# What makes a better antibody against a TldD/PmbA family protein?

The target is a bacterial protein of the TldD/PmbA family, shown here as an 80-residue chain that may be one domain of it. The binder is an antibody Fv, a heavy and a light variable domain. No laboratory measurements enter this account: the structures and the binding outcomes alike are computational predictions.

Target sequence: MTALARNKINSLVRILKNKSSVEFKHDELYYQVFESSEGGYAINVYSSDARDEDGELIYSNMIDGGLCSGSARDAVTFML

Starting design: VH: QVQLVQSGAELKKPGSSVKVSCKASGYTFTEYPTNWVKQAPGQGLEWIGRIDPETGEAHYNQDFKDKATLTVDKSTNTAYMELSSLRSEDTAVYYCARRIRPGGLDWGQGTLVTVSS VL: DIQMTQSPSTLSASVGDRVTITCKASENIYNRLSWYQQKPGKAPKLLIYGASNLQTGVPSRFSGSGSGTDFTLTISSLQPDDFATYYCGQAFTPSVTFGQGTKVEVK

The predicted pose of the binder on its target:
Amino acid sequence: MTALARNKINSLVRILKNKSSVEFKHDELYYQVFESSEGGYAINVYSSDARDEDGELIYSNMIDGGLCSGSARDAVTFML
Amino acid sequence: QVQLVQSGAELKKPGSSVKVSCKASGYTFTEYPTNWVKQAPGQGLEWIGRIDPETGEAHYNQDFKDKATLTVDKSTNTAYMELSSLRSEDTAVYYCARRIRPGGLDWGQGTLVTVSS
Amino acid sequence: DIQMTQSPSTLSASVGDRVTITCKASENIYNRLSWYQQKPGKAPKLLIYGASNLQTGVPSRFSGSGSGTDFTLTISSLQPDDFATYYCGQAFTPSVTFGQGTKVEVK
Repeated sequence: MTALARNKINSLVRILKNKSSVEFKHDELYYQVFESSEGGYAINVYSSDARDEDGELIYSNMIDGGLCSGSARDAVTFML
Repeated sequence: QVQLVQSGAELKKPGSSVKVSCKASGYTFTEYPTNWVKQAPGQGLEWIGRIDPETGEAHYNQDFKDKATLTVDKSTNTAYMELSSLRSEDTAVYYCARRIRPGGLDWGQGTLVTVSS
Repeated sequence: DIQMTQSPSTLSASVGDRVTITCKASENIYNRLSWYQQKPGKAPKLLIYGASNLQTGVPSRFSGSGSGTDFTLTISSLQPDDFATYYCGQAFTPSVTFGQGTKVEVK
């Protein structure tokens, strides 16, 4: 999990563009932003970074989410 | 505690411009976008746009792209909205807002801008 | 953009009444809907987030329900302090949108 001690938005956008997904912590919440199979980006927000035995963030901890048809920067920032 | 404190009411003539300020406290200003919302008298809420405080880049509602300009001053933790070429239909209360809690906004107290000849 | 439609636009009620306000989104927004209360001359105040979660300091007579496209705000027993205008809003997408408002006024 990438820490957001200084909230390096530019770095997160670069990772998202290069790797098609990025995870980060912000204000005690855990964000997962990724390219959607239908185009654009999906955002999942979790209350915990706990992972199941497959290494995935635990669905029952998801407390928010969104969809973004705009830029990678919009996808990283609009739900902050 | 999160607080957004806006500048005072403005009385302006048509054709002029106005710059409304929104001073943030109780959070790390550069980590949260600032949103702006218009409420014309007796009307509902209309989102104007949002500004990324780290880069200074703004995302606008298309209806406001030629009317509003959003900026920030990181050294004073202050967001600004400038309205240009003011007309009577720009008379409204303008709010700044920040996302708190998943899916919710916390609002400044509002700034009345009145455009009158 | 996601359009939000509230009903009714105006509602006359008495203290003690159960009040129900509805909000319909033009697209699925899951449970990512908020309710706000606004009194004349004041900023909107967040009441409910995530469709059903009560914001800190909001009286328990307020509740929210719904998911997908259909949402409801309920005031179980209306109090004098509750005469106000109520808005639903969504920030599920980058373009934030609000319902047109429901004014709850004294019968």

Binder residues carry the prefix H: or L: for their chain, numbered straight along each chain rather than by an antibody scheme. Target residues are always called the target's.

How does the starting design sit? In the model, the heavy chain covers much of the site. In CDR-H1, H:Y32 packs on the target's H26, D27 and L80. In CDR-H2, H:D52 and H:E57 form salt bridges with the target's R73, while H:R50 packs on its F78. In CDR-H3, H:R99 pairs with the target's D64. The light chain adds L:R32, also on D64, L:F92 along the target's G65, G66 and L67, and L:P94 against its C68 and F78.

Each step below changes the parent sequence, meaning the best design so far. Try to guess each answer before reading on.

## Step 1: position L:32

What does the substitution R to Q at position L:32, in CDR-L1, do to predicted binding?

It makes a poorer predicted binder, so the parent sequence stays. L:R32 forms a salt bridge with the target's D64 and hydrogen-bonds to the backbone of D64 and G65. The model gives Q no dependable position, so its own contacts cannot be read. A likely reason is charge: glutamine is neutral and cannot replace the salt bridge to an acid.

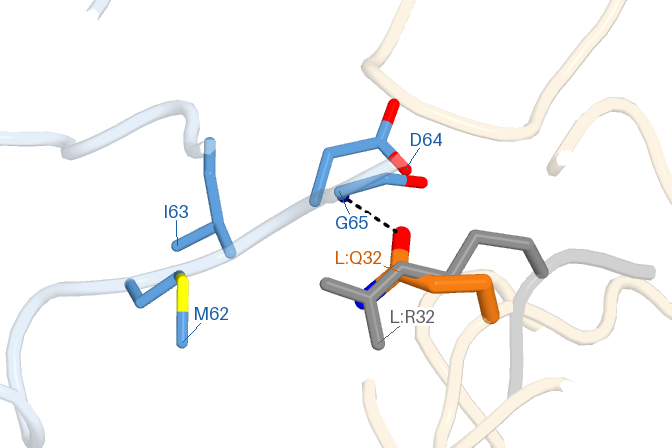
R to Q at position L:32, with the old side chain in gray, the new one in orange and the target's M62, I63, D64 and G65 in blue. Dashes in these pictures mark polar contacts in a single prediction; some don't hold up in repeat predictions, and the text doesn't count them.

## Step 2: positions H:32 and H:55

What happens when Y to H at position H:32, in CDR-H1, is combined with T to I at position H:55, in CDR-H2?

Predicted affinity rises, and both substitutions are carried forward. H:Y32 packs on the target's H26, D27 and L80 and hydrogen-bonds to D27; H:H32 keeps only the hydrogen bond. H:I55, like the threonine before it, makes only slight contact, now with the target's R73. H:P102 also loses its packing on D64. These contacts do not explain the gain, and the pair cannot be separated.

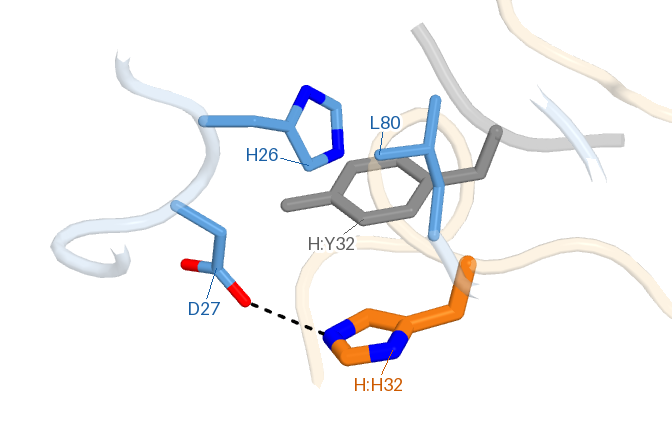
Y to H at position H:32, with the target's H26, D27 and L80.

## Step 3: position H:99

How does the parent sequence respond to R to L at position H:99, in CDR-H3?

Predicted affinity is far lower, and the substitution is dropped. H:R99 forms a salt bridge with the target's D64 and packs on its M79. The model does not settle on a position for leucine. Leucine could still suit a nonpolar neighbor such as M79, but it has no charge to offer D64, which probably accounts for at least part of the fall.

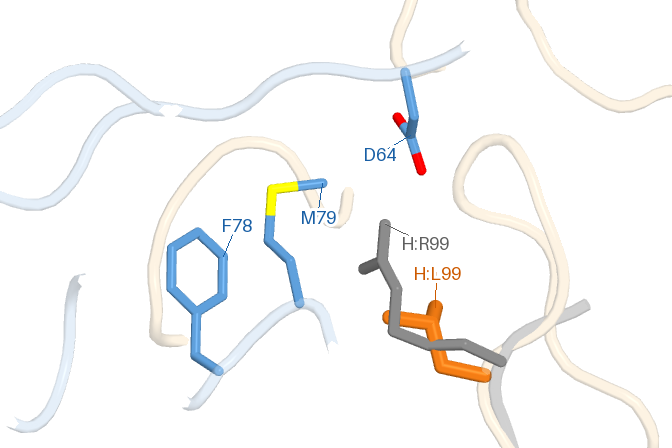
R to L at position H:99, laid onto the earlier design's pose, with the target's D64, F78 and M79.

## Step 4: position H:103

Can G to D at position H:103, also in CDR-H3, be accommodated?

The variant is a much poorer predicted binder, and the parent sequence is kept. In the parent, H:G103 has no steady contact with the target, although in the starting design its backbone hydrogen-bonds to the target's D64. The aspartate cannot be placed with confidence. Bringing a second acid near D64 probably causes repulsion between like charges.

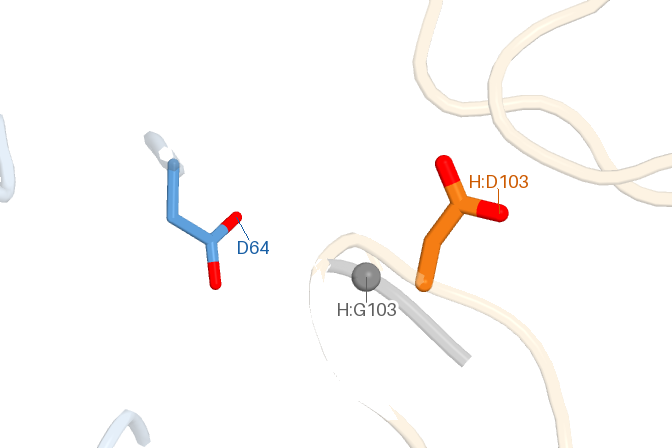
G to D at position H:103, with the target's D64.

## Step 5: positions H:57 and L:92

What is the effect of E to Q at position H:57, in CDR-H2, together with F to V at position L:92, in CDR-L3?

Together they lower predicted affinity by a large margin, and neither is kept. H:E57 forms a salt bridge with the target's R73. L:F92 packs on the target's G65, G66 and L67, and its backbone pairs with that of L67. Neither new residue has a trustworthy modelled position. Q loses the charge and V is smaller and not aromatic, so either could plausibly hurt; the step cannot say which matters more.

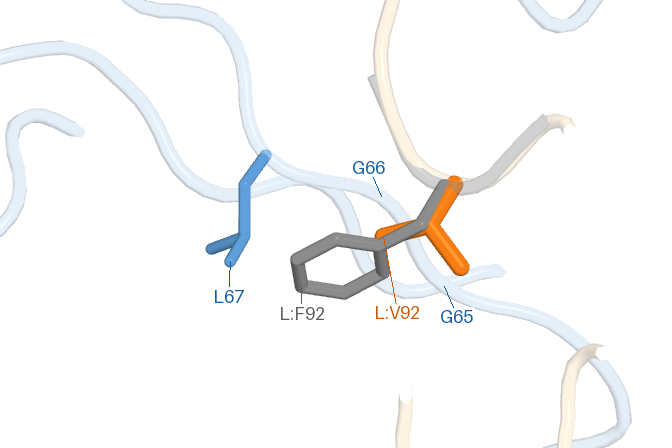
F to V at position L:92, with the target's G65, G66 and L67.

## Step 6: positions H:99 and L:92

Do R to H at position H:99 and F to M at position L:92 make a workable pair?

Not according to the prediction: this is a far poorer predicted binder, and the parent sequence stands. The contacts at stake are the H:R99 salt bridge with the target's D64 and the L:F92 packing along G65, G66 and L67. The variant's pose is too uncertain to show what replaces them. Histidine is smaller than arginine and usually less charged, so it may be a weaker partner for D64, but the share owed to methionine remains unknown.

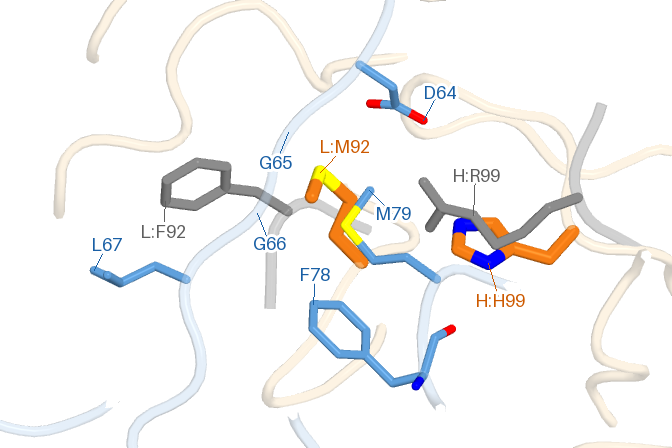
R to H at position H:99 and F to M at position L:92, laid onto the earlier design's pose, with the target's D64, G65, G66, L67, F78 and M79.

## Step 7: positions H:50 and H:52

What follows from R to Y at position H:50 and D to T at position H:52, both in CDR-H2?

Predicted affinity is far higher, and both substitutions join the parent sequence. H:R50 forms a salt bridge with the target's D74 and packs on F78. H:Y50 keeps the F78 packing and hydrogen-bonds to D74 and T77. Position H:52 only grazes T77 before and after. Nearby, H:E31 and H:H32 gain contacts, while H:R99 loses its salt bridge with D64 and its packing on M79. Tyrosine's aromatic ring probably suits F78, though the pair shares the credit.

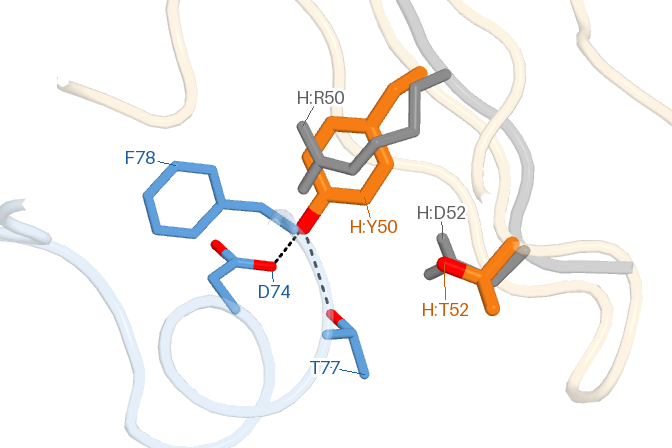
R to Y at position H:50 and D to T at position H:52, with the target's D74, T77 and F78.

## Step 8: positions L:93 and L:94

How does CDR-L3 take two acids at once, T to D at position L:93 and P to D at position L:94?

The double variant is a much poorer predicted binder and goes no further. L:T93 makes only light contact with the target's L67 and F78, whereas L:P94 packs on C68 and F78. No reliable placement emerges for either aspartate. A charged side chain is probably a poor match for these largely nonpolar neighbors, but the step does not separate the two positions.

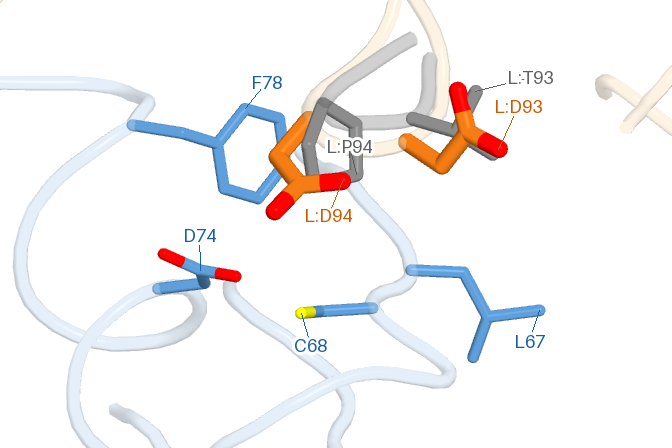
T to D at position L:93 and P to D at position L:94, laid onto the earlier design's pose, with the target's L67, C68, D74 and F78.

## Step 9: positions H:102 and H:103

What if CDR-H3 changes from P to N at position H:102 and from G to R at position H:103?

Predicted affinity falls steeply, leaving the parent sequence unchanged. H:P102 packs on the target's D64, and H:G103 touches it only lightly. The new side chains have no firm modelled position. On charge alone, an arginine near D64 might look favorable, so the contacts leave this result unexplained.

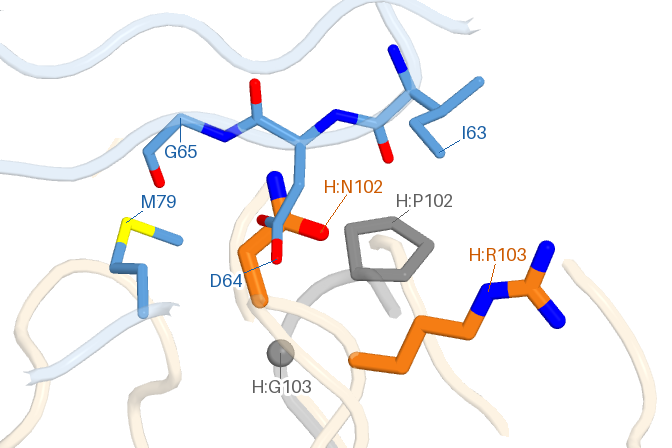
P to N at position H:102 and G to R at position H:103, laid onto the earlier design's pose, with the target's I63, D64, G65 and M79.

## Step 10: position H:33

What does P to N at position H:33, in CDR-H1, change?

It gives a better predicted binder and becomes part of the parent sequence. H:P33 packs on the target's F78 and L80. The side chain of H:N33 hydrogen-bonds to the backbone of T77, F78 and L80, and the residue also pairs backbone to backbone with L80 while still packing on it. Elsewhere, H:R99 regains D64 and M79 and H:R101 forms a salt bridge with D27, while H:E31 and H:H32 lose some contacts. The likely advantage is polarity: asparagine's side chain can hydrogen-bond, and proline's cannot.

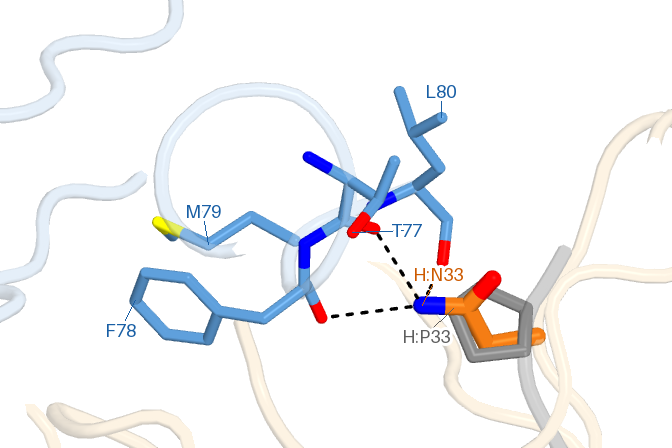
P to N at position H:33, with the target's T77, F78, M79 and L80.

## Step 11: positions H:33 and H:55

Does serine serve at both sites, with N to S at position H:33 and I to S at position H:55?

The prediction is a far poorer binder, so both are set aside. H:S33 keeps its hydrogen bonds with the target's L80 but loses those to T77 and F78, along with the packing. H:I55 packs on the target's R6 and I9; H:S55 has only a backbone hydrogen bond to R6. H:R99 and H:R101 also lose their salt bridges. Serine is smaller than either residue it replaces, which probably costs contact at both positions, in unknown proportion.

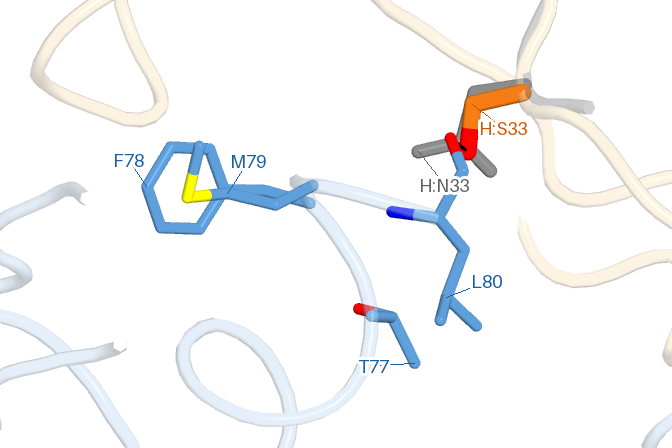
N to S at position H:33, with the target's T77, F78, M79 and L80.

## Step 12: positions H:101 and L:32

Can nonpolar side chains stand in for two arginines, with R to M at position H:101 and R to L at position L:32?

Predicted affinity is lower, and the arginines remain. H:R101 forms a salt bridge with the target's D27, packs on L29 and hydrogen-bonds to Y31; H:M101 packs on L29, I63 and D64 instead. L:R32 holds D64, while L:L32 packs on G65. The new side chains do make contacts, but none replaces the lost charge opposite the target's acids, a probable reason for the decline.

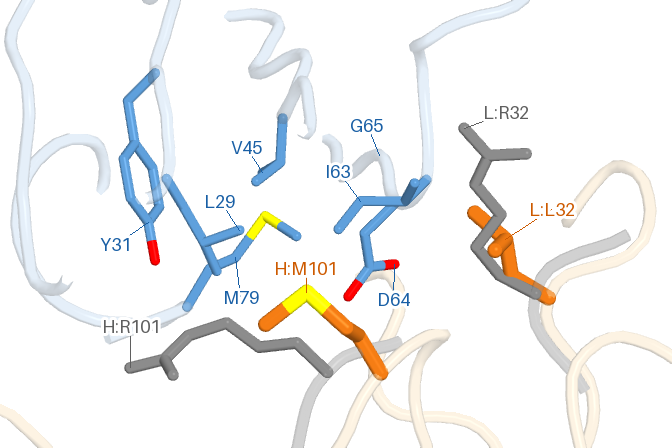
R to M at position H:101 and R to L at position L:32, with the target's L29, Y31, V45, I63, D64, G65 and M79.

## Step 13: positions H:33 and H:55

What do N to T at position H:33 and I to V at position H:55 do?

Together they yield a poorer predicted binder, and the parent sequence holds. H:T33 packs on the target's F78 and L80 and keeps its hydrogen bonds with L80, but loses those to the backbone of T77 and F78. H:V55 still packs on R6 and I9 and adds a backbone hydrogen bond to R6. H:R101 shifts its salt bridge from D27 to D64. The lost hydrogen bonds at H:33 may be the cost, though the pair is not separated.

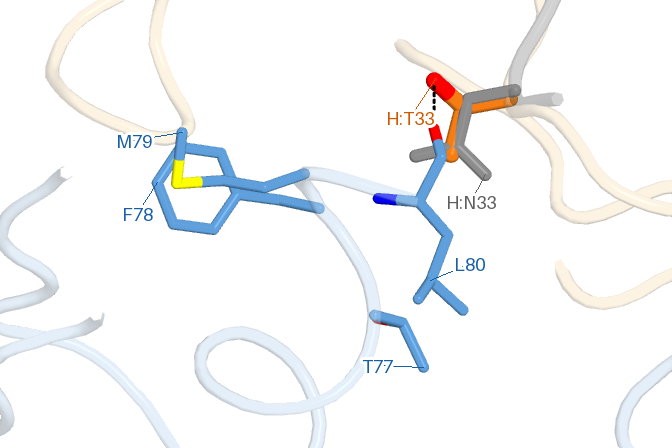
N to T at position H:33, with the target's T77, F78, M79 and L80.

## Step 14: positions H:50 and H:57

What becomes of CDR-H2 with Y to N at position H:50 and E to L at position H:57?

Predicted affinity falls, and neither substitution is retained. H:Y50 hydrogen-bonds to the target's T77 and packs on F78; H:N50 has no lasting contact. H:E57 gives up its salt bridge with R73, and H:L57 packs on R73 and T77 instead. Losing an aromatic ring at one position and a charge at the other probably both matter, but their shares are unknown.

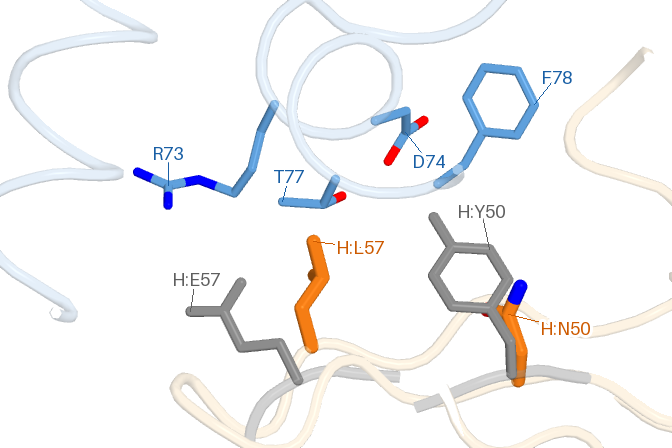
Y to N at position H:50 and E to L at position H:57, with the target's R73, D74, T77 and F78.

## Step 15: positions L:32 and L:94

How does the light chain fare with R to A at position L:32 and P to V at position L:94?

This is a poorer predicted binder, and the parent sequence is unchanged. L:V94 packs on the target's C68 and F78, just as proline does. L:A32 has no steady contact, whereas L:R32 packs on D64 and hydrogen-bonds to its backbone. The contacts therefore point toward the small, uncharged alanine as the likelier cause, without proving it.

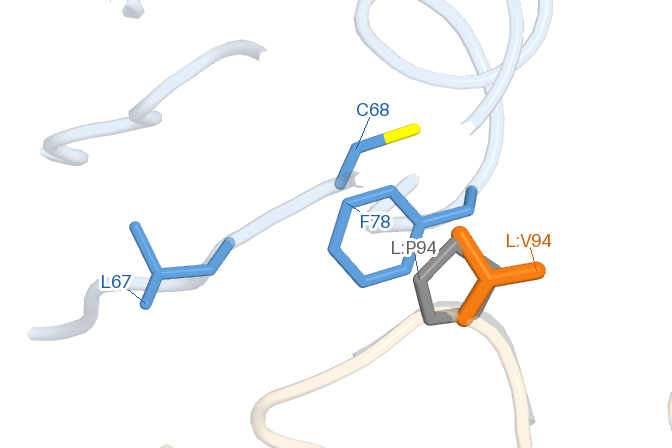
P to V at position L:94, with the target's L67, C68 and F78.

## Step 16: positions H:30 and H:103

What difference do T to I at position H:30 and G to K at position H:103 make?

Almost none: predicted affinity is about the same, and the parent sequence is kept. H:T30 only brushes the target's H26, and H:I30 has no steady contact. H:K103 loses the backbone hydrogen bond that H:G103 makes to D64. Small gains elsewhere, including H:H32 on D27 and H:E54 on I9, may offset that loss.

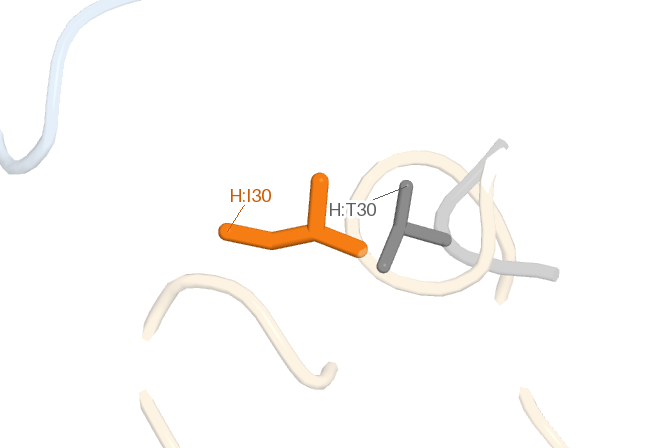
T to I at position H:30, where no target residue is close enough to be drawn.

## Step 17: positions H:33 and L:94

What is the result of N to Y at position H:33 with P to I at position L:94?

Predicted affinity drops, and the parent sequence stays in place. H:Y33 packs on the target's T77, F78 and L80, but its side chain hydrogen-bonds only to the backbone of T77. L:I94 packs on D74 and F78 and no longer on C68. H:E31 loses H26, and H:R99 loses its salt bridge with D64. Extra aromatic packing apparently does not make up for these losses, though the two substitutions are not separated.

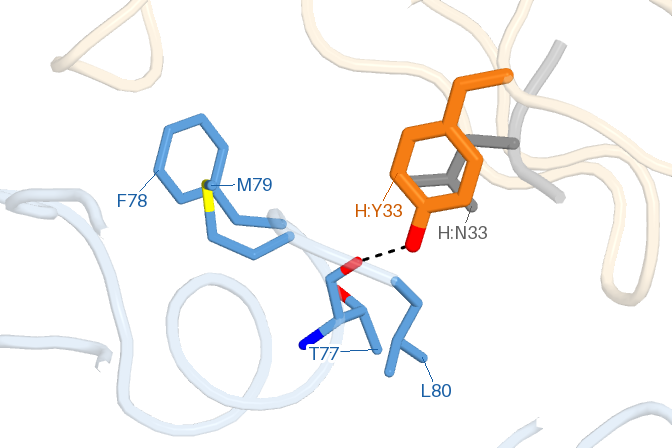
N to Y at position H:33, with the target's T77, F78, M79 and L80.

## What does this target want from a binder?

The overall best is the parent sequence reached at step 10. It carries H, N, Y, T and I at positions H:32, H:33, H:50, H:52 and H:55, and its light chain is unchanged. It is a far better predicted binder than the starting design, with a confidently modelled interface.

Final design: VH: QVQLVQSGAELKKPGSSVKVSCKASGYTFTEHNTNWVKQAPGQGLEWIGYITPEIGEAHYNQDFKDKATLTVDKSTNTAYMELSSLRSEDTAVYYCARRIRPGGLDWGQGTLVTVSS VL: DIQMTQSPSTLSASVGDRVTITCKASENIYNRLSWYQQKPGKAPKLLIYGASNLQTGVPSRFSGSGSGTDFTLTISSLQPDDFATYYCGQAFTPSVTFGQGTKVEVK

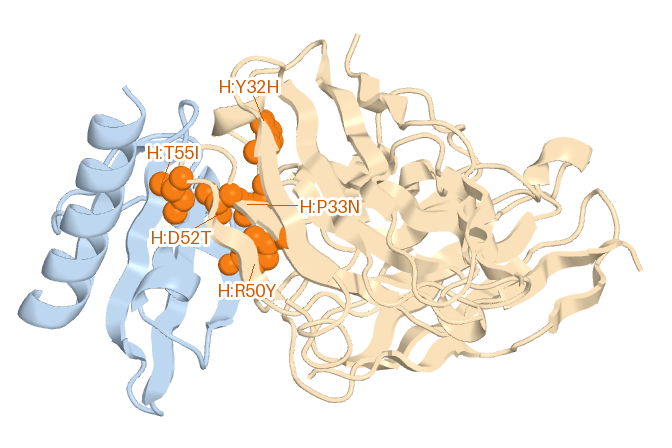
The whole final complex, with the target in pale blue, the binder in pale orange and the side chains that differ from the start as orange spheres.

The predictions favor positive charge opposite the target's acids. H:R99 and L:R32 meet D64, and H:R101 meets D27. Single substitutions support arginine at H:99 and L:32; the case for H:101 rests on a paired step. The reverse match, H:E57 with the target's R73, also looks worth keeping, though it too was changed only in pairs.

At H:33 the predictions favor asparagine, whose side chain reaches the backbone at the end of the target chain shown. Proline, serine, threonine and tyrosine all do worse there, the last three in paired steps. At H:50 an aromatic side chain that can also hydrogen-bond appears to suit F78 and T77. Isoleucine at H:55 packs on R6 and I9, but its own contribution is never isolated. On the light chain, L:F92 and L:P94 cover the stretch from G65 to C68 and reach F78, and no replacement tried there improves the prediction.

What should be avoided? Above all, an acid at H:103 near D64, and probably acids at L:93 and L:94. Lysine at H:103 seems tolerated alongside the change at H:30, while arginine there fails in the prediction alongside the change at H:102, so positive charge alone does not settle that position. More broadly, new packing does not reliably repay a lost salt bridge or hydrogen bond.